# Mutating a minibinder against flagellar protein FlgN

The target is flagellar protein FlgN from a Syntrophomonadaceae bacterium.

Target sequence: MEAILREFIQVMDKQNQTLDQIFDLGEQKQHAIIVGQLKELDSLIQKEAGLVTNLEKLESQRFKLQQQLDVHDCTALEMVEWAGREYPQLQGEFEETINRLSYNLTRLKAINNHNNELIEQSLQYIESVQAILNGDIAGTYSDKGSPVDEKSGRQINLLDTRA

Starting binder: MRRRRFKDDDDDEDEEEREEIKEAREVIRRLLKLLAAFRKKGPGDLSPEEQLAFASLRTNVRTMALDLRFERRFGGLLGFWARLDDDDDDD

Computed backbone of the complex, before any changes:
């Protein structure tokens, strides 16, 4: 049981190392999205896909170990309390690993959300240009006395279109 | 009995993950719609600006698809492990 808990913590540490790398790629992806470096973004996505595959493998290992520990119906807090009662010498390491995992997952969610917002903004711009070019011009242009509004001067200036 | 699972269940964790998954899927659908519109013209018929937009859309689909893959696999774990911090401290 103690050996299984040590292995469980080790797998979570590897998850944290992998998440650290994914976060670093997320920051590089954010830069590439902002400046429109599509070739760099493609490269970063390929690297990230490999890390996600590794993370999935580690998660499957973690889940199997959790089943062997017979704590699969526990909350994260209950698992830490259990470990502190049964293996007090491991409690500090376990708490630190879980806290780091929570930190990594939280910050990764934040940067992924921001990157997706940037992509959606770019998409909205391209959609409005496509709508104009594909003949929705009559709906927009029928307000002849008005420019297409405040955003009409927003030309195809994808943050990046022209890098 | 706590119905807390690491994997998806139909409860509150599922609602948040499903919302994020739903939003990502909708962005991917919009991206794919534009890609299809550009493909109708054929690659040789695209202006340089259209070629750039097409490349951008394709890369953005790949970015969003990978994020969706991550969210589907790890979205529940975000909620599960993050609650340990919330128990210690208020945001």
């Amino acid at each position: 049981m103690e050996a299984i808990l040590r292995e469980f913590i080790q797998v979570m540490d590897k998850q944290n190392q992998t998440l650290d790398q994914i976060f670093d790629l997320g920051e590089q992806k954010q830069h590439a999205i902002i400046v429109g470096q599509l070739k760099e973004l493609d490269s970063l996505i390929q690297k990230e896909a490999g890390l996600v595959t590794n993370l999935e493998k580690l998660e499957s290992q973690r889940f199997k170990l959790q089943q062997q520990l017979d704590v699969h119906d526990c909350t994260a807090l209950e698992m830490v309390e259990w470990a502190g009662r049964e293996y007090p010498q491991l409690q500090g390491e376990f708490e630190e690993t879980i806290n780091r995992l929570s930190y990594n997952l939280t910050r990764l969610k934040a940067i992924n959300n921001h990157n997706n917002e940037l992509i959606e903004q770019s998409l909205q711009y391209i959609e409005s240009v496509q709508a104009i070019l594909n003949g929705d011009i009559a709906g927009t242009y029928s307000d002849k006395g008005s420019p297409v509004d405040e955003k009409s001067g927003r030309q195809i200036n994808l943050l990046d279109t022209r890098a | 009995m706590r119905r807390r699972r690491f994997k998806d269940d139909d409860d509150d964790e599922d609602e948040e993950e499903r919302e994020e998954i739903k939003e990502a899927r909708e962005v991917i659908r919009r991206l794919l719609k534009l890609l299809a519109a550009f493909r109708k013209k054929g690659p040789g018929d695209l202006s340089p600006e259209e070629q750039l937009a097409f490349a951008s859309l394709r890369t953005n689909v790949r970015t969003m698809a990978l994020d969706l893959r991550f969210e589907r696999r790890f979205g529940g774990l975000l909620g599960f492990w993050a609650r340990l911090d919330d128990d210690d401290d208020d945001d």

All structures and binding outcomes here are computer predictions, not measurements.

## Trial 1: T59I and L66V

For the T59I, L66V variant, binding to the target probably improves over the starting design. In the binder's second helix, Ile59 gives up threonine's hydrogen bond to target Asp42 but adds target Leu38 to its contact with Leu41, plausibly a better match for two greasy neighbours. The shorter Val66 keeps target Glu48 and Ala49 and loses Val52. Neither mutation can be credited alone, and the variant becomes the reference.

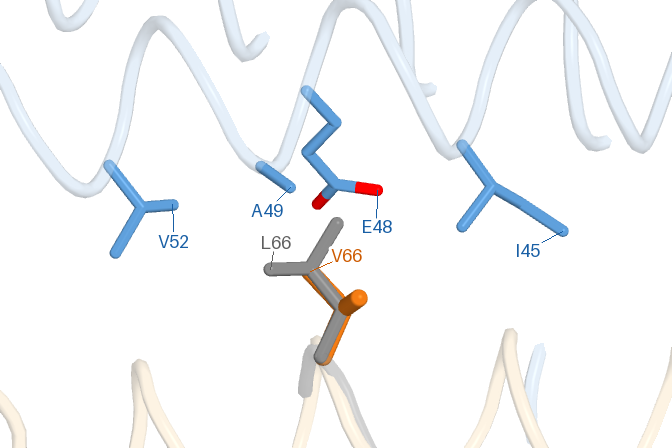
L66V near target Ile45, Glu48, Ala49 and Val52, with the old side chain gray, the new one orange and target residues blue. Dashes in these pictures mark polar contacts in a single prediction; the text follows the consensus of the predictions, so the two can differ.

## Trial 2: L78I

The predicted grip of the L78I variant neither tightens nor loosens. Binder residue 78 stays against target Leu105 and trades Thr106 for Lys109. Either hydrophobic isomer seems to serve, and the reference keeps leucine.

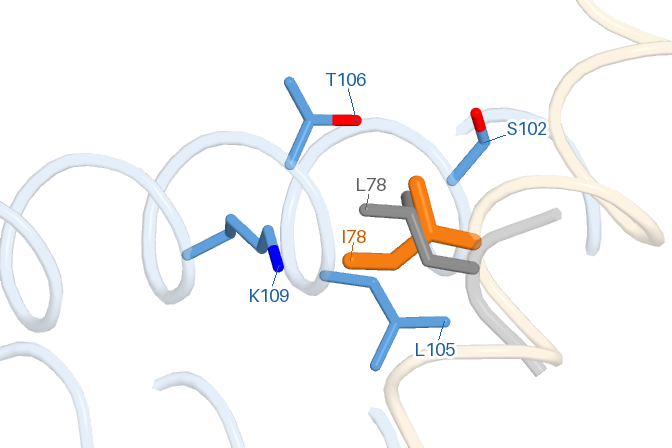
L78I beside target Ser102, Leu105, Thr106 and Lys109.

## Trial 3: V27H, L31F, D67L and L84W

With these four mutations, the binder is predicted to hold the target more loosely, and it sits differently. In its first helix, His27 leaves target Glu120 for Asn113 and Asn116, while Phe31 loses leucine's contact with target Leu123. Leu67 reaches target Leu105 and Lys109. Binder Leu84 had nestled among target Ala76, Leu77, Val80 and Ile98, but tryptophan lies against Asn99 instead. The ring may be too large for that hydrophobic patch, though any of the mutations could contribute. None is kept.

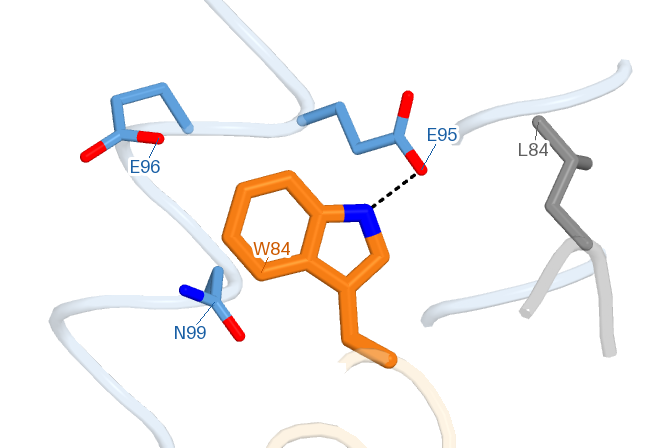
L84W with target Glu95, Glu96 and Asn99, the old binder overlaid on the new pose.

## Trial 4: D67K and R69A

When it comes to D67K with R69A, predicted binding gets much worse, and no reliable placement of the binder emerges. In the reference, Asp67 only grazes target Asn112 and Asn116, whereas Arg69 lies against target Val52, hydrogen-bonds to Thr53 and forms a salt bridge with Glu56. Alanine can supply neither polar interaction, a plausible cause, although the charge reversal at 67 may also matter. The reference stands.

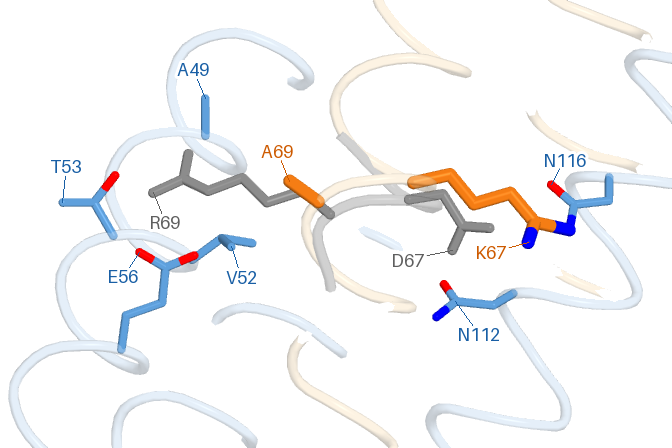
D67K and R69A with target Ala49, Val52, Thr53, Glu56, Asn112 and Asn116.

## Trial 5: N60Y

For the N60Y variant, binding probably improves. Asn60, in the binder's second helix, touches only target Ile119; tyrosine also reaches Leu41 and Ser122. Its ring appears to fill space between two target helices and bury more hydrophobic surface. The gain belongs to this single mutation, which joins the reference.

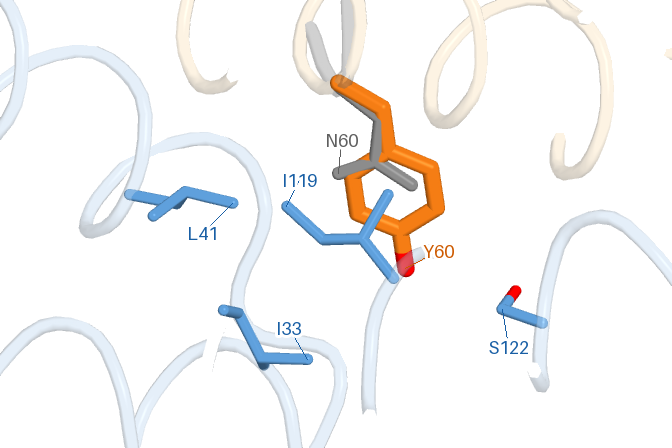
N60Y among target Ile33, Leu41, Ile119 and Ser122.

## Trial 6: A36L, L57Y, Y60H and T63S

The modelled grip of this variant loosens sharply. Binder residue 36 has no lasting target contact in either form, and Tyr57 adds target Leu123 to Ile126. His60, however, loses target Ser122, and Ser63 loses Ile119 while gaining a hydrogen bond to Lys29. Smaller, more polar side chains at 60 and 63 may cover target Ile119 and its surroundings poorly, but the effects cannot be separated. All four are dropped.

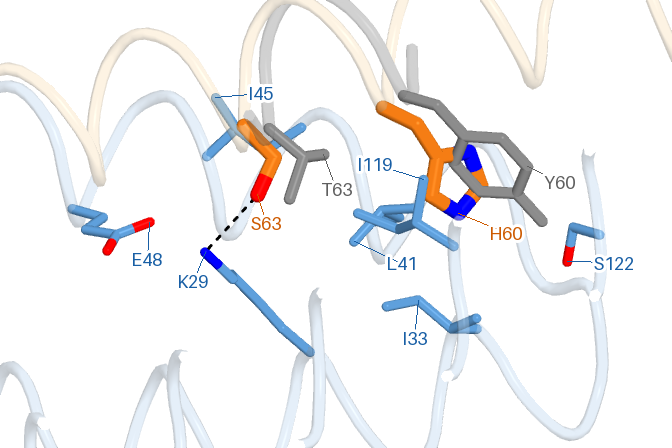
Y60H and T63S with target Lys29, Ile33, Leu41, Ile45, Glu48, Ile119 and Ser122.

## Trial 7: V27L and A53F

With V27L and A53F, the binder is expected to bind far more loosely. Both positions keep their target partners, Glu120 for 27 and Ile126 for 53. Elsewhere, binder Tyr60 gains contacts, but binder Arg30 loses its salt bridges to target Glu120 and Glu127 and its contact with Leu123. Added bulk, perhaps the ring at 53, may disturb this part of the interface. The reference is unchanged.

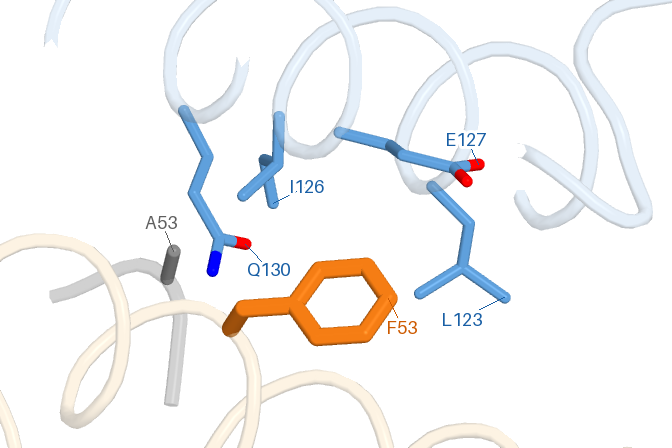
A53F near target Leu123, Ile126, Glu127 and Gln130.

## Trial 8: D67S and R69K

As for D67S with R69K, predicted binding stays about where it was. Ser67 hydrogen-bonds to target Asn116. Lys69 loses the hydrogen bond to target Thr53 but retains the Val52 contact and the Glu56 salt bridge. Unlike the pair in trial 4, this one preserves a long, positive side chain at 69 and adds no positive charge at 67, which may explain the difference. Neither mutation is adopted.

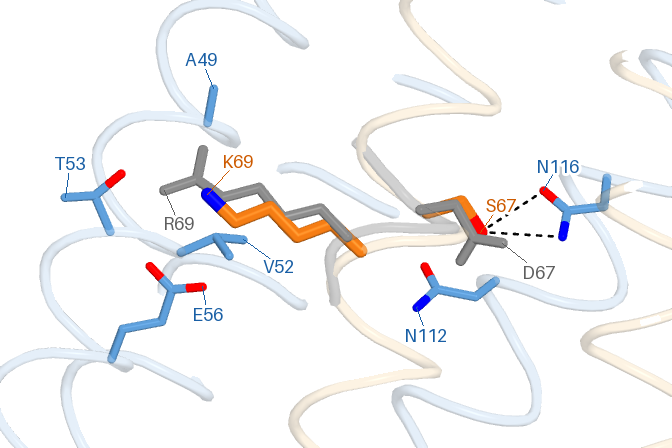
D67S and R69K with target Ala49, Val52, Thr53, Glu56, Asn112 and Asn116.

## Trial 9: R62K

For the R62K variant, binding probably persists unchanged. Lysine, in the binder's second helix, preserves the salt bridge to target Asp42 and adds a contact with Ile45. Either positive residue seems adequate, and the reference retains arginine.

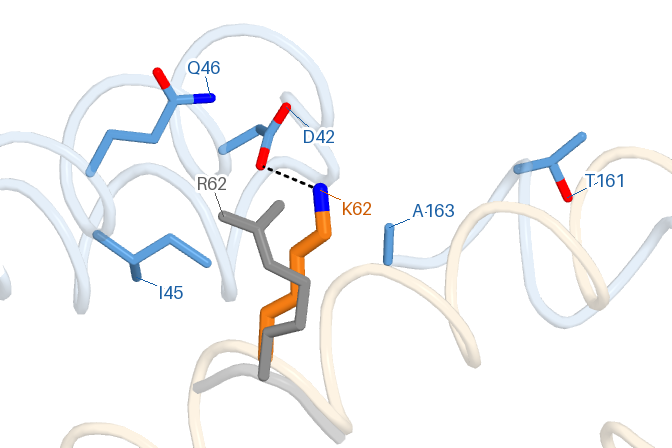
R62K with target Asp42, Ile45, Gln46, Thr161 and Ala163.

## Trial 10: F38V, F74Y, F80L and A82V

The computed grip of this variant loosens greatly, and the binder shifts. Phe38, in its first helix, had covered target Ile126 and Gln130; valine merely brushes Gln130. Tyr74 trades target Glu56 for Leu105, and Leu80 loses target Thr75, Ala76 and Met79. Val82 now presses on target Leu101 and Ser102, while binder Trp81 loses Leu101. Lost aromatic packing and crowding beside the tryptophan are both possible causes. The set is discarded.

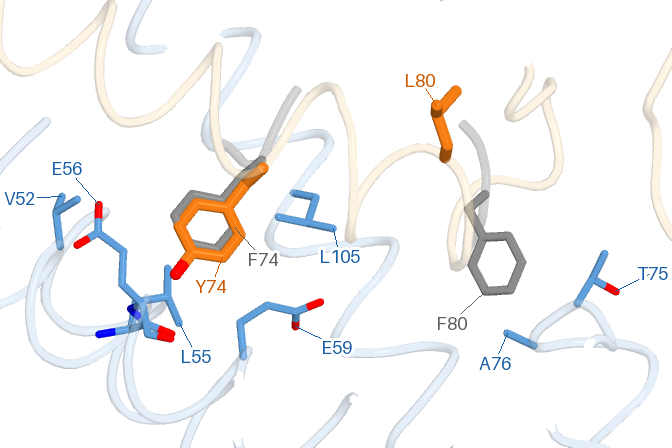
F74Y and F80L with target Val52, Leu55, Glu56, Glu59, Thr75, Ala76 and Leu105.

## Trial 11: E71D and F74P

With E71D and F74P, the binder is predicted to bind much more loosely, and its position becomes uncertain. In the reference, Glu71 forms a salt bridge with target Lys109, and Phe74 rests on target Leu55, Glu56 and Glu59. Aspartate has a shorter reach, while proline removes the aromatic ring and tends to break helices. Either could be responsible, and neither is kept.

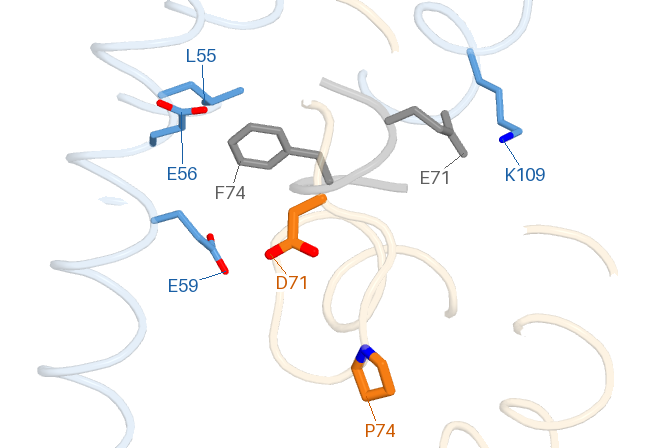
E71D and F74P with target Leu55, Glu56, Glu59 and Lys109, the variant overlaid on the reference pose.

## Trial 12: V27L, L34Q, R73K and L78V

When it comes to these four mutations, predicted binding gets better. Leu27 extends from target Glu120 to Asn116 and Ile119. Gln34 keeps target Ile126 and exchanges Glu127 and Gln130 for Leu123. Lys73 stays against target Glu56, and Val78 keeps only Leu105. Binder Leu31 also reaches target Ile119, and Tyr60 gains a hydrogen bond to Ser122.

Fuller packing around target Ile119 may explain the gain, though no mutation is isolated. V27L also appeared in trial 7, so that loss more likely reflects A53F or the pairing. This variant becomes the reference.

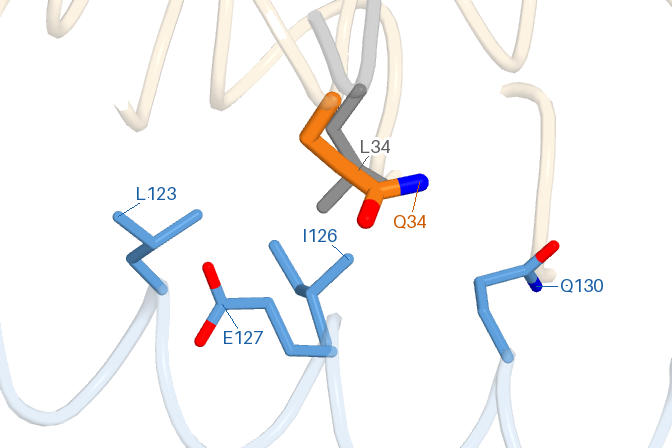
L34Q beside target Leu123, Ile126, Glu127 and Gln130.

## Trial 13: S56K

For the S56K variant, binding is probably unchanged. Serine and lysine, in the binder's second helix, both touch target Leu38, and the added charge finds no partner. The reference keeps serine.

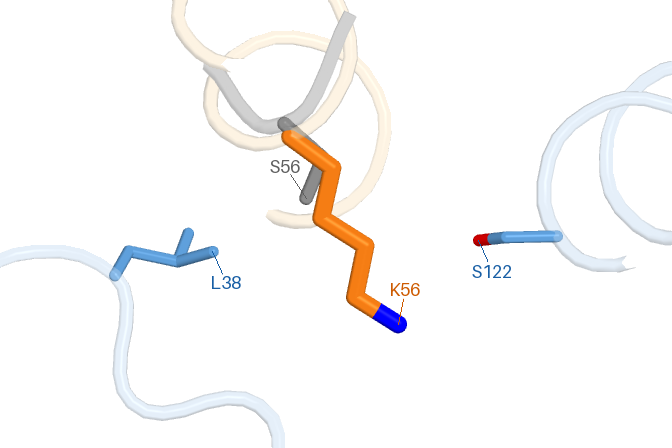
S56K near target Leu38 and Ser122.

## Trial 14: I21L and F80A

The predicted grip of the I21L, F80A variant holds about steady. Binder residue 21 makes no consistent target contact either way. Ala80 gives up phenylalanine's packing against target Thr75, Ala76 and Met79, apparently at little cost. That ring seems dispensable here, suggesting that its removal alone does not explain trial 10. The reference stays.

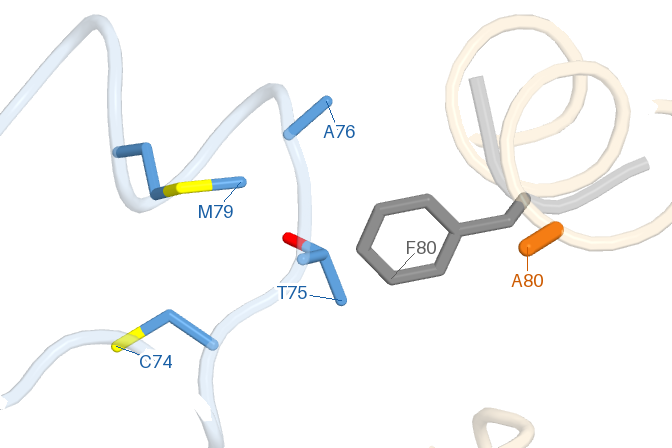
F80A with target Cys74, Thr75, Ala76 and Met79.

## Trial 15: R69K

With R69K alone, the binder is expected to bind much like the reference. As in trial 8, lysine keeps target Val52 and the Glu56 salt bridge while losing the Thr53 hydrogen bond, which therefore seems expendable. The mutation is not adopted.

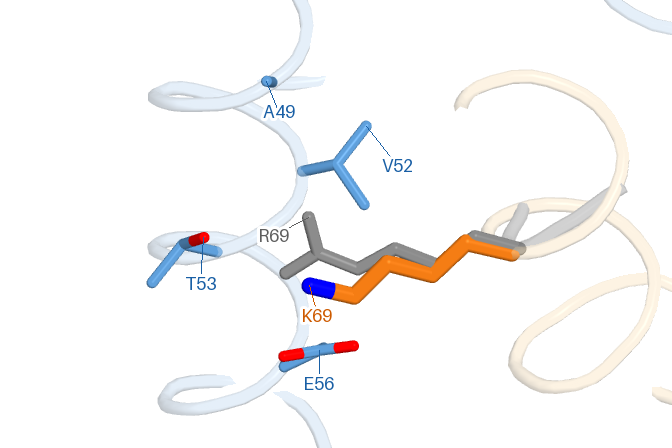
R69K with target Ala49, Val52, Thr53 and Glu56.

## What FlgN wants from a binder

The best design is that of trial 12, carrying V27L, L34Q, T59I, N60Y, L66V, R73K and L78V. Its interface is modelled with confidence, and its predicted binding is far better than the starting design's.

Final binder: MRRRRFKDDDDDEDEEEREEIKEARELIRRLLKQLAAFRKKGPGDLSPEEQLAFASLRIYVRTMAVDLRFERKFGGLVGFWARLDDDDDDD

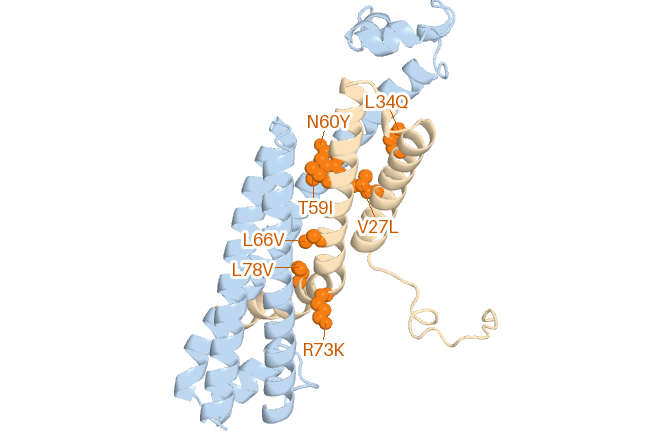
The final complex, with the target pale blue, the binder pale orange and side chains that differ from the start as orange spheres.

The predictions favor hydrophobic coverage of target Leu38, Leu41, Ile119, Leu123 and Ile126. Tyrosine at binder position 60 has the clearest support, accompanied by Leu27, Leu31, Phe38, Leu57, Ile59 and Thr63. Farther along, binder Phe70 and Phe74 cover target Leu55, while Trp81 and Leu84 sit against target Ala76 and Ile98. These four are inferred anchors, since none was mutated alone.

The favored designs also pair charges: binder Arg30 with target Glu120 and Glu127, binder Glu71 with target Lys109, and arginine or lysine at binder 62 and 69 with target Asp42 and Glu56, respectively. Binder positions 56, 78 and 80 appear more forgiving.

The predictions argue for avoiding large rings at binder 53 and 84, smaller side chains at 38, 60 and 63, proline at 74, and lysine at 67 together with alanine at 69. Each of these cautions comes from mutations made in combination, so the blame on any one remains tentative.